Engineer: The target is the S1 motif domain of Vibrio vulnificus exoribonuclease 2: QTLFTGEIFDINRAGMRIRLLENGAAAFIPGSLIIDNKERIECNGDLGTVSIDKEVVYKLGDVLEVVLADVNQENRSLVAKPT

The starting binder is an antibody Fv: VH: EVQLQESGPSLVKPSQTLSLTCSVTGDSITSDYWSWIRKFPGNKLEYMGYISKKGLTYYHPSLKSRISITRDTSKNQYYLQLNSVTTEDTATYYCARYLLDYWGQGTSVTVSS VL: DIVLTQSPATLSVTPGDSVSLSCRASQSVFMTLHWYQQKSHESPRLLIKYIFFRVSGIPSRFSGSGSGTDFTLSINSVETEDFGMYFCQQEVLNDVTFGGGTKLEIK

Computed backbone of the complex, before any changes:
Amino acid sequence: QTLFTGEIFDINRAGMRIRLLENGAAAFIPGSLIIDNKERIECNGDLGTVSIDKEVVYKLGDVLEVVLADVNQENRSLVAKPT
Amino acid sequence: EVQLQESGPSLVKPSQTLSLTCSVTGDSITSDYWSWIRKFPGNKLEYMGYISKKGLTYYHPSLKSRISITRDTSKNQYYLQLNSVTTEDTATYYCARYLLDYWGQGTSVTVSS
Amino acid sequence: DIVLTQSPATLSVTPGDSVSLSCRASQSVFMTLHWYQQKSHESPRLLIKYIFFRVSGIPSRFSGSGSGTDFTLSINSVETEDFGMYFCQQEVLNDVTFGGGTKLEIK
Repeated sequence: QTLFTGEIFDINRAGMRIRLLENGAAAFIPGSLIIDNKERIECNGDLGTVSIDKEVVYKLGDVLEVVLADVNQENRSLVAKPT
Repeated sequence: EVQLQESGPSLVKPSQTLSLTCSVTGDSITSDYWSWIRKFPGNKLEYMGYISKKGLTYYHPSLKSRISITRDTSKNQYYLQLNSVTTEDTATYYCARYLLDYWGQGTSVTVSS
Repeated sequence: DIVLTQSPATLSVTPGDSVSLSCRASQSVFMTLHWYQQKSHESPRLLIKYIFFRVSGIPSRFSGSGSGTDFTLSINSVETEDFGMYFCQQEVLNDVTFGGGTKLEIK
């Protein structure tokens, strides 16, 4: 598994979008791939935050390590998940 | 290759507890999330809940008062218990991996007196 | 819950026809929209994940498109083995729901 570094540039109810620093590509991190139990997670687009059990764990501009989960070359779309 | 197989009774009486087992081969149940889904007569699918890599559970709100998902990692199995069943719980029950990319064959359960 | 409305409920076609199946969400599901096929007496089979990511082993005649609230599964030149039920599914966090299905049947 190749590690990438992503900077969060968008947060919505379904998860986060990151820019990969290594190549400039955008990837989507679904909320379901962020935490072991989705009931404990809140992705708040108005605040630009992701919280687990009411504690903010990610916010716009944060940098995190990810691996790619899915790649679509035709649409240049990527799905990633935190390590 | 991941394979899932449901087992349990095909007939359950109203007010009893429905208990099903999913046996998983080809992957450790601690490596992923594992789900239960059911399909009602008339082709309506309902997501029931999951058990996570760490054994934490999520349940659909409509079922939360009567559902339990547990596991036995030594047997590589996870379980569904649904309490106080009625005829409206008659369905085909499936176990499936988290991304719903691998499904068991399904087991038909009828709730009837 | 986020409601997924599939249309049409039934689509009757001849093998070789090209078809489009619609899934509309009551609110945005972003990229978290997936498509399944279920033939009689079989388990659902994942065809496409995250709108347009075809699963390995799925024929190239299947494709997905759309965004936000409006999604389409396209089948270019329907084969006889394609007849059956098709479901869309979304997973915005803790709100996992399925559409009501489209039955693809031989005319």

Where do they meet?

Analyst: The light chain covers the target's Asn12–Ala14 loop, its strand residues Phe28 and Pro30, and a patch from Asp70 to Val79. The heavy chain mainly faces Ser32 through Glu39. Binder residues carry H: or L:, target residues have no prefix, and numbering is sequential along each chain. All structures and effects here come from computation, not experiment. Each design starts from the parent, the best so far.

Engineer: L:Lys49 forms a salt bridge with Asp70, and L:Phe53 lies across Asp70, Val71, Asn72, Ser77 and Val79. What consequence does L:Lys49Arg + L:Phe53Tyr have for binding?

Analyst: Predicted binding becomes much weaker, and no reliable pose emerges. Both swaps are conservative, so this patch may be sensitive to shape, though either could be responsible.

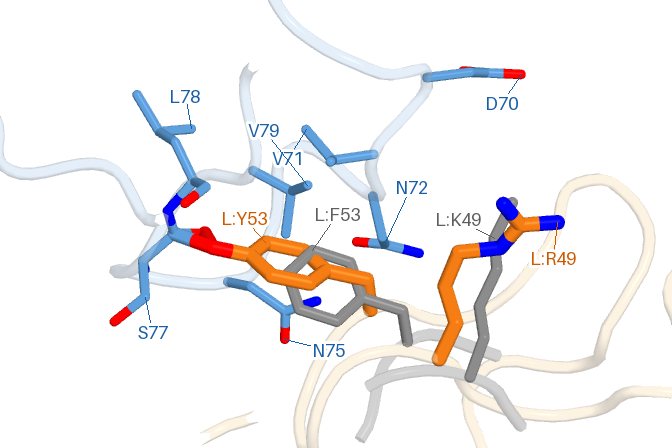
L:Lys49Arg + L:Phe53Tyr near Asp70, Asn72 and Val79, with old side chains gray, new ones orange and target residues blue. These views use one predicted model apiece and draw its polar contacts as dashes; the text follows the consensus of the predictions, so the two can differ.

Engineer: H:Tyr33 hydrogen-bonds to the backbone of Ile35 and Asp36, while L:Asn94 rests against Lys38 and Glu39. With H:Tyr33Lys + L:Asn94Asp, would binding suffer?

Analyst: No, it is predicted to improve, and this becomes the parent. Neither new residue holds a steady contact, so the contacts don't explain the gain.

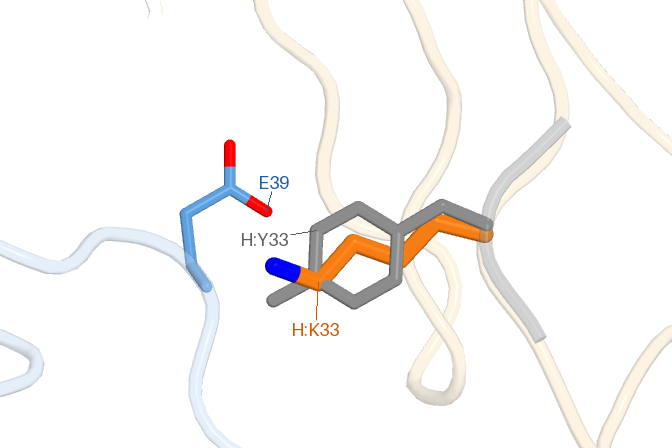
H:Tyr33Lys near Glu39, with the old binder laid onto the new pose.

Engineer: L:Phe30 touches Asn12, Arg13 and Ala14, L:Phe53 covers the Asp70 patch, and L:Asp94 is free. Is binding impaired by L:Phe30Val + L:Phe53Leu + L:Asp94Tyr?

Analyst: Yes, in the model. L:Tyr94 gains hydrogen bonds to the target backbone, but L:Val30 loses Arg13 and L:Leu53 keeps only Asn72 and Ser77. The lost aromatic coverage probably outweighs the new bonds.

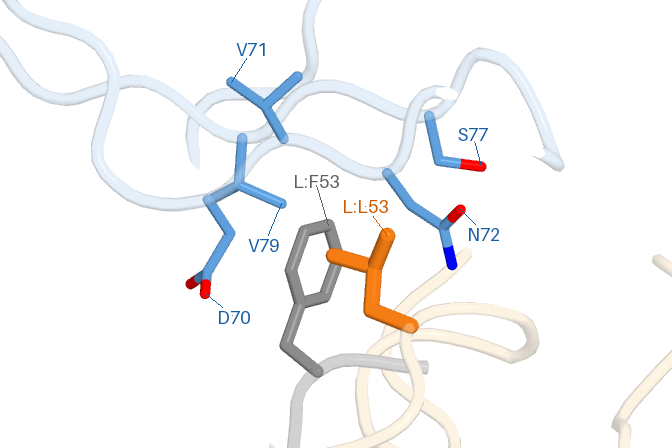
L:Phe53Leu beside Asp70, Asn72, Ser77 and Val79.

Engineer: H:Lys33 and L:Asp94 have no steady partners. How's binding affected by H:Lys33Ser + L:Asp94Asn?

Analyst: It isn't, really, by prediction, so the parent stays. H:Ser33 bonds to the Asp36 backbone, and L:Asn94 to that of Lys38 and Glu39. This design differs from the start only at H:33, suggesting that the earlier gain came from replacing the tyrosine.

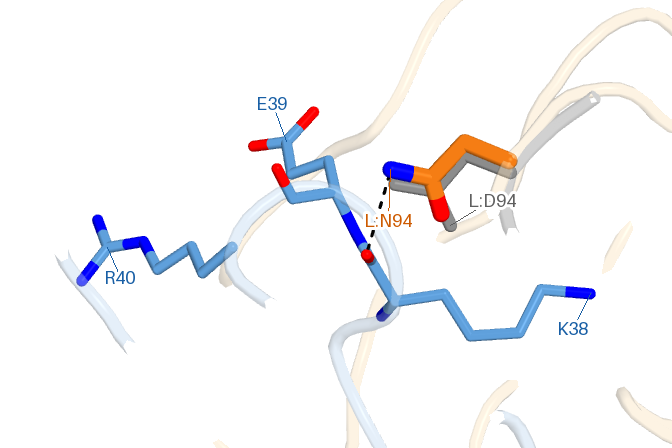
L:Asp94Asn beside Lys38, Glu39 and Arg40.

Engineer: H:Thr57 grazes Glu39, L:Phe53 spans its patch, and L:Asp94 remains unengaged. Would H:Thr57Asp + L:Phe53Lys + L:Asp94Arg count as affinity-maturing?

Analyst: No, it sharply erodes predicted affinity, leaving no trustworthy pose. Lysine is plausibly a poor substitute for a ring against Val71 and Val79, but the other new charges may contribute.

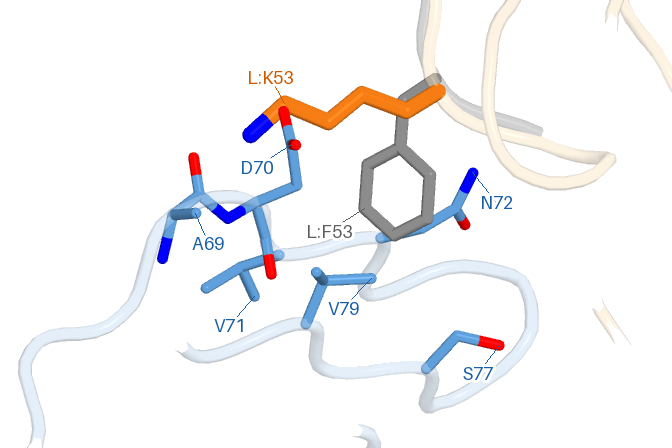
L:Phe53Lys near Asp70, Val71 and Val79, laid onto the parent's pose.

Engineer: H:Tyr98 leans on Ser32, and L:Lys49 pairs with Asp70. L:Phe52 touches Asn72, Asn75 and Ser77, its backbone bonding to Asn72. What does H:Tyr98Gly + L:Lys49Ser + L:Phe52Gln do to binding?

Analyst: Computed binding becomes far weaker, and the binder's placement is uncertain. Giving up a salt bridge and two rings together probably removes too much support.

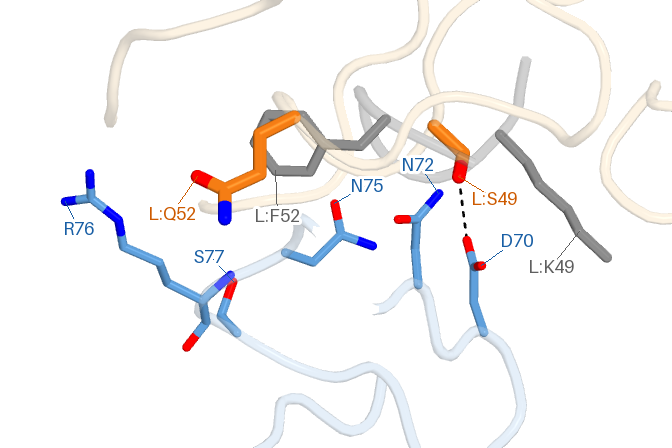
L:Lys49Ser + L:Phe52Gln near Asp70, Asn72 and Asn75.

Engineer: H:Tyr58 brushes Glu39, L:Phe30 covers the Asn12 loop, and L:Thr32 meets Phe28. Would binding suffer with H:Tyr58Arg + L:Phe30Leu + L:Thr32Lys?

Analyst: Yes, it is expected to suffer badly. There is no dependable pose to inspect, but a long, charged lysine may fit poorly against Phe28, and leucine lacks phenylalanine's flat face.

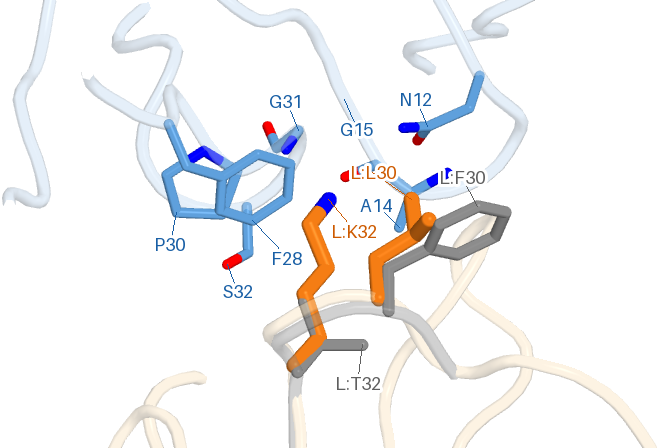
L:Phe30Leu + L:Thr32Lys near Asn12, Ala14 and Phe28, laid onto the parent's pose.

Engineer: H:Tyr98 sits against Ser32, and L:Phe30 against the Asn12 loop. Is binding impaired by H:Tyr98Leu + L:Phe30Asn?

Analyst: Yes, severely in the prediction, which settles on no clear arrangement. Both swaps remove contacting rings, so lost packing is a likely cause.

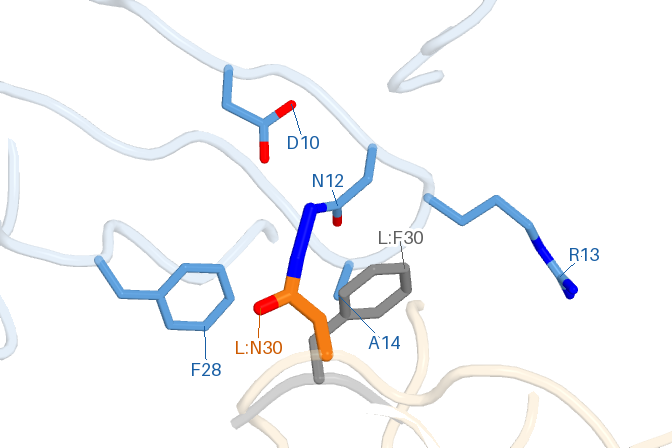
L:Phe30Asn near Asn12, Arg13, Ala14 and Phe28.

Engineer: H:Leu56 has no stable contact, L:Phe52 lies against Asn72, Asn75 and Ser77, and L:Leu93 meets Arg13. How's binding affected by H:Leu56Ile + L:Phe52Asn + L:Leu93Gly?

Analyst: Positively, the model says, making this the parent. H:Ile56 reaches Glu39, while L:Gly93 only skims Arg13. L:Asn52 keeps the backbone bond to Asn72 and adds one through its side chain. An amide may suit that polar spot, though the swaps can't be credited separately.

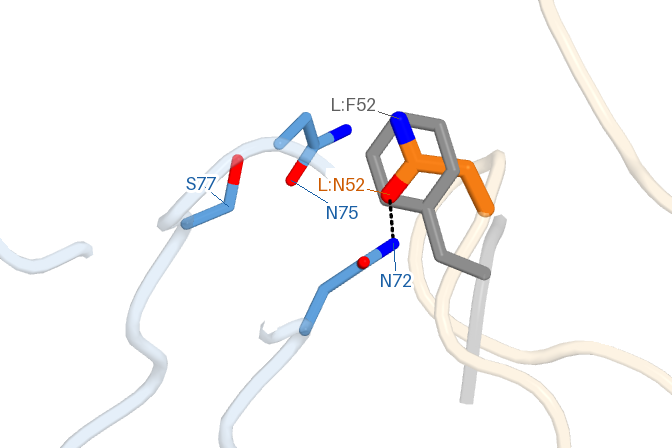
L:Phe52Asn beside Asn72, Asn75 and Ser77.

Engineer: L:Phe30 still covers its loop, L:Tyr50 rests on Pro30 and Val79, and L:Asn52 bonds to Asn72. Would L:Phe30Ser + L:Tyr50His + L:Asn52Asp mature affinity?

Analyst: No, it erodes computed affinity. L:Ser30 bonds to Asn12 and touches Phe28, L:His50 keeps the tyrosine's partners, and L:Asp52 bonds to Asn75 and Ser77. These polar bonds apparently don't compensate for the smaller packing surface.

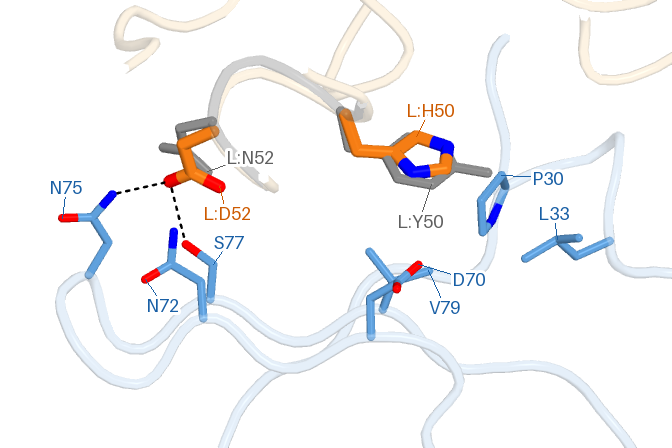
L:Tyr50His + L:Asn52Asp near Pro30, Asn72, Ser77 and Val79.

Engineer: H:Ser52 has no lasting contact, H:Tyr98 meets Ser32, and L:Phe30 meets the Asn12 loop. What consequence does H:Ser52Arg + H:Tyr98Gly + L:Phe30Tyr have?

Analyst: Modelled binding becomes weaker. H:Arg52 gains Asp36 and Asn37, and L:Tyr30 preserves the loop contacts. However, H:Gly98 loses Ser32 and neighbouring H:Leu99 loses Leu33, which may account for the decline.

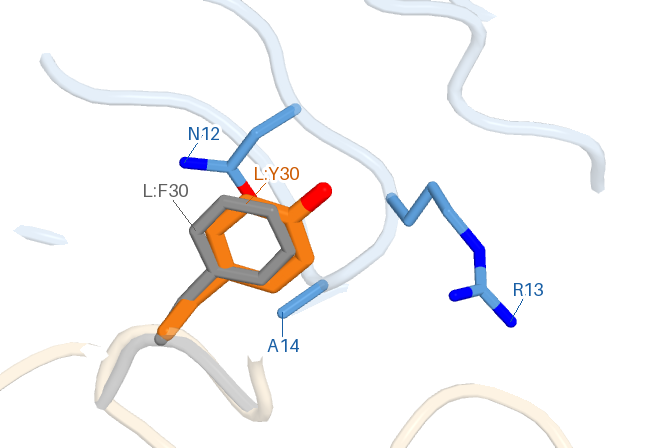
L:Phe30Tyr beside Asn12, Arg13 and Ala14.

Engineer: L:Val29 just reaches Ala14, L:Thr32 contacts Phe28, and L:Val92 contacts Arg13. If L:Val29Ile + L:Thr32Ala + L:Val92Ala were made, would binding suffer?

Analyst: No, predicted binding improves greatly, and this becomes the parent. The pose shifts: L:Ala32 keeps Phe28, L:Ala92 moves onto Ala14, and L:Ile29 makes only glancing contacts. L:Phe30 now nestles among Asp10, Ile11, Asn12, Ala14, Gly15, Met16, Arg17 and Phe28. L:Ile2 picks up Arg13, while H:Lys33 and H:Tyr50 bond to the backbone of Asp36 and Lys38, respectively. The smaller alanines may let the light chain settle closer, though no swap is isolated.

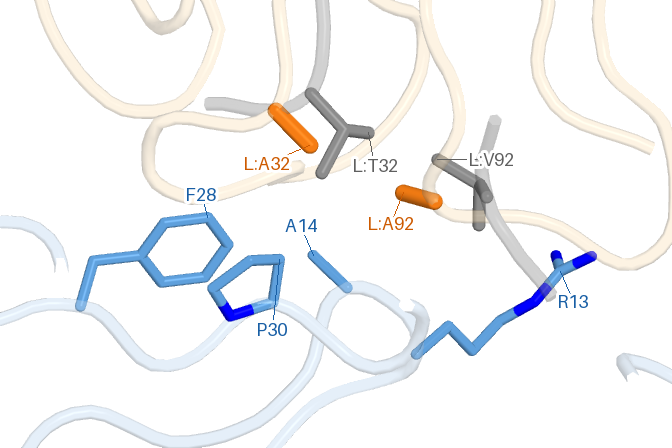
L:Thr32Ala + L:Val92Ala near Arg13, Ala14, Phe28 and Pro30.

Engineer: Neither H:Asp101 nor L:Leu33 steadily touches the target. Is binding impaired by H:Asp101Glu + L:Leu33Phe?

Analyst: Yes, heavily, as computed. The new residues make no steady contact either, yet L:Ile2 loses Arg13, L:Ser28 loses its backbone bond to Asn12, and heavy-chain contacts rearrange. The effect looks indirect, perhaps from added bulk within the antibody.

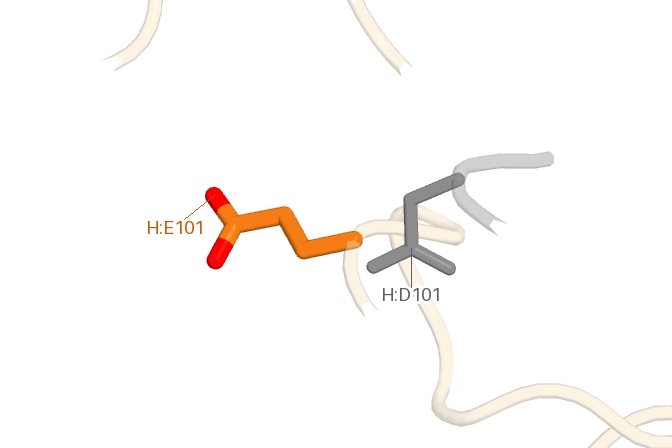
H:Asp101Glu, with no target residue close enough to draw.

Engineer: L:Val96, like L:Leu33, lacks a steady target partner. How's binding affected by L:Leu33Phe + L:Val96Ile?

Analyst: Very negatively, by prediction. L:Ile96 grazes Lys38 and L:Phe33 stays off the target, but L:Ser28 loses its bonds to Asn12 and L:Phe30 loses Asp10. Suspicion falls on the recurring L:Leu33Phe, which may distort CDR-L1, the loop carrying L:Ser28 and L:Phe30.

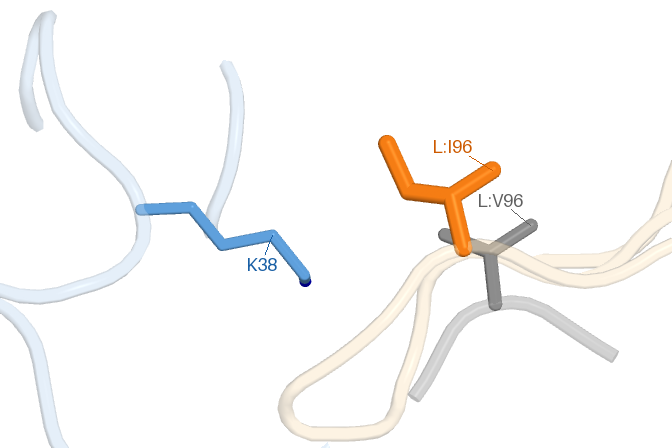
L:Val96Ile beside Lys38.

Engineer: H:Gly55 and H:Asp101 hold no regular target contacts. Would H:Gly55Asp + H:Asp101Glu be affinity-maturing?

Analyst: No, expected affinity stays about flat, and the parent stands. Neither new residue engages the target. Since H:Asp101Glu appears tolerated here, L:Leu33Phe is the likelier cause of the two preceding losses.

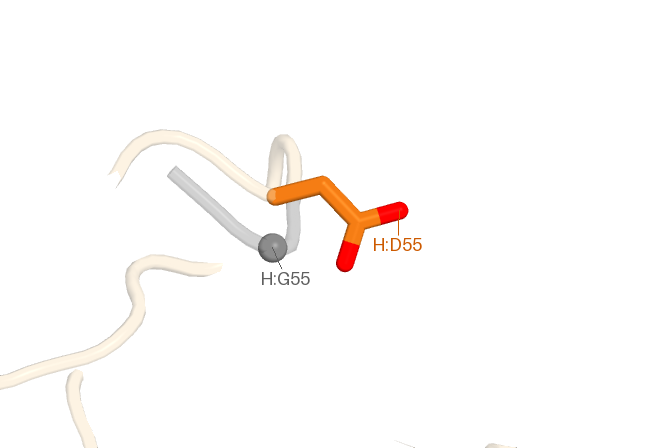
H:Gly55Asp, with no target residue near enough to show.

Engineer: L:Phe30 fills its niche between Asp10, Arg17 and Phe28, and L:Ala92 touches Ala14. What does L:Phe30Asp + L:Ala92Val do to binding?

Analyst: It becomes much weaker in the model. L:Asp30 gains a salt bridge with Arg17 and a bond to Asn12, but gives up most of the ring's packing and sits near the like-charged Asp10. L:Val92 touches Arg13 and Ala14, while the contacts that L:Ile2, H:Lys33 and H:Tyr50 gained with the shift disappear. Lost packing, repulsion and altered seating may all contribute.

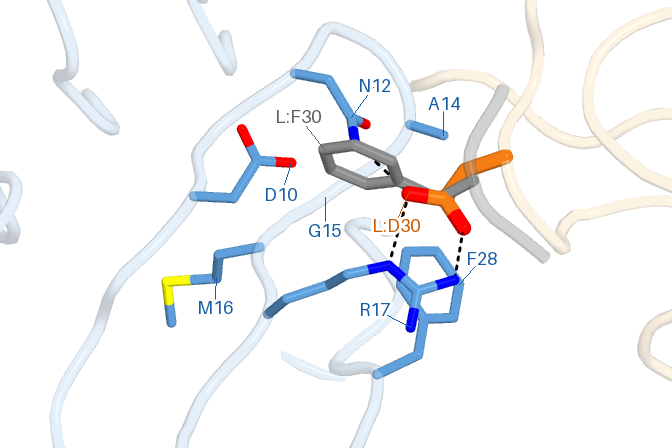
L:Phe30Asp among Asp10, Asn12, Arg17 and Phe28.

Engineer: L:Ser28 bonds to Asn12 through backbone and side chain, L:Phe30 occupies its niche, and L:Ala92 meets Ala14. Would binding suffer with L:Ser28Pro + L:Phe30Leu + L:Ala92Thr?

Analyst: Yes, predicted binding suffers greatly, with no convincing pose. Proline has neither a backbone NH nor a hydroxyl, leucine may underfill the niche, and threonine may crowd Ala14. Any of these could matter.

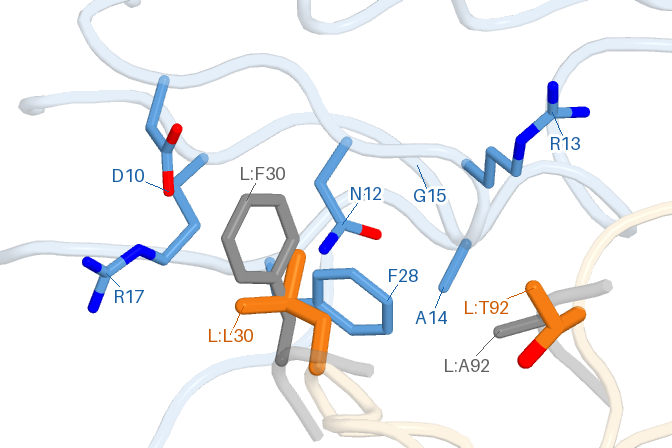
L:Phe30Leu + L:Ala92Thr near Asn12, Ala14, Arg17 and Phe28.

Engineer: Which design is best overall?

Analyst: The one carrying H:Tyr33Lys + H:Leu56Ile + L:Val29Ile + L:Thr32Ala + L:Phe52Asn + L:Val92Ala + L:Leu93Gly + L:Asn94Asp. It has a confidently modelled interface and is predicted to bind far better than the start: VH: EVQLQESGPSLVKPSQTLSLTCSVTGDSITSDKWSWIRKFPGNKLEYMGYISKKGITYYHPSLKSRISITRDTSKNQYYLQLNSVTTEDTATYYCARYLLDYWGQGTSVTVSS VL: DIVLTQSPATLSVTPGDSVSLSCRASQSIFMALHWYQQKSHESPRLLIKYINFRVSGIPSRFSGSGSGTDFTLSINSVETEDFGMYFCQQEAGDDVTFGGGTKLEIK

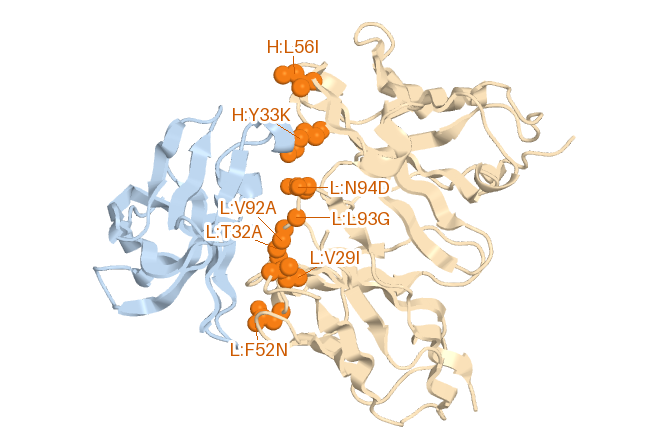
The whole final complex, target pale blue and binder pale orange, with side chains that differ from the start as orange spheres.

Engineer: What does this target want from a binder?

Analyst: The predictions favor light-chain aromatics: L:Phe30 between the Asn12 loop and Phe28, L:Tyr50 on Phe28, Pro30 and Val79, and L:Phe53 across the Asp70 patch, with L:Lys49 supplying the salt bridge. They favor small residues at L:32 and L:92, and hydrogen-bonding ones at L:28 and L:52, facing Asn12 and Asn72. In the heavy chain, H:Lys33 and H:Tyr50 hold the backbone around Asp36 and Lys38, and H:Lys64 pairs with Glu39.

Because the swaps come in groups, these single-position preferences are inferences. The predictions argue against bulk at L:33, against a negative charge beside Asp10, and against trading the rings at L:30 and L:53 for smaller or charged side chains, even when new hydrogen bonds appear.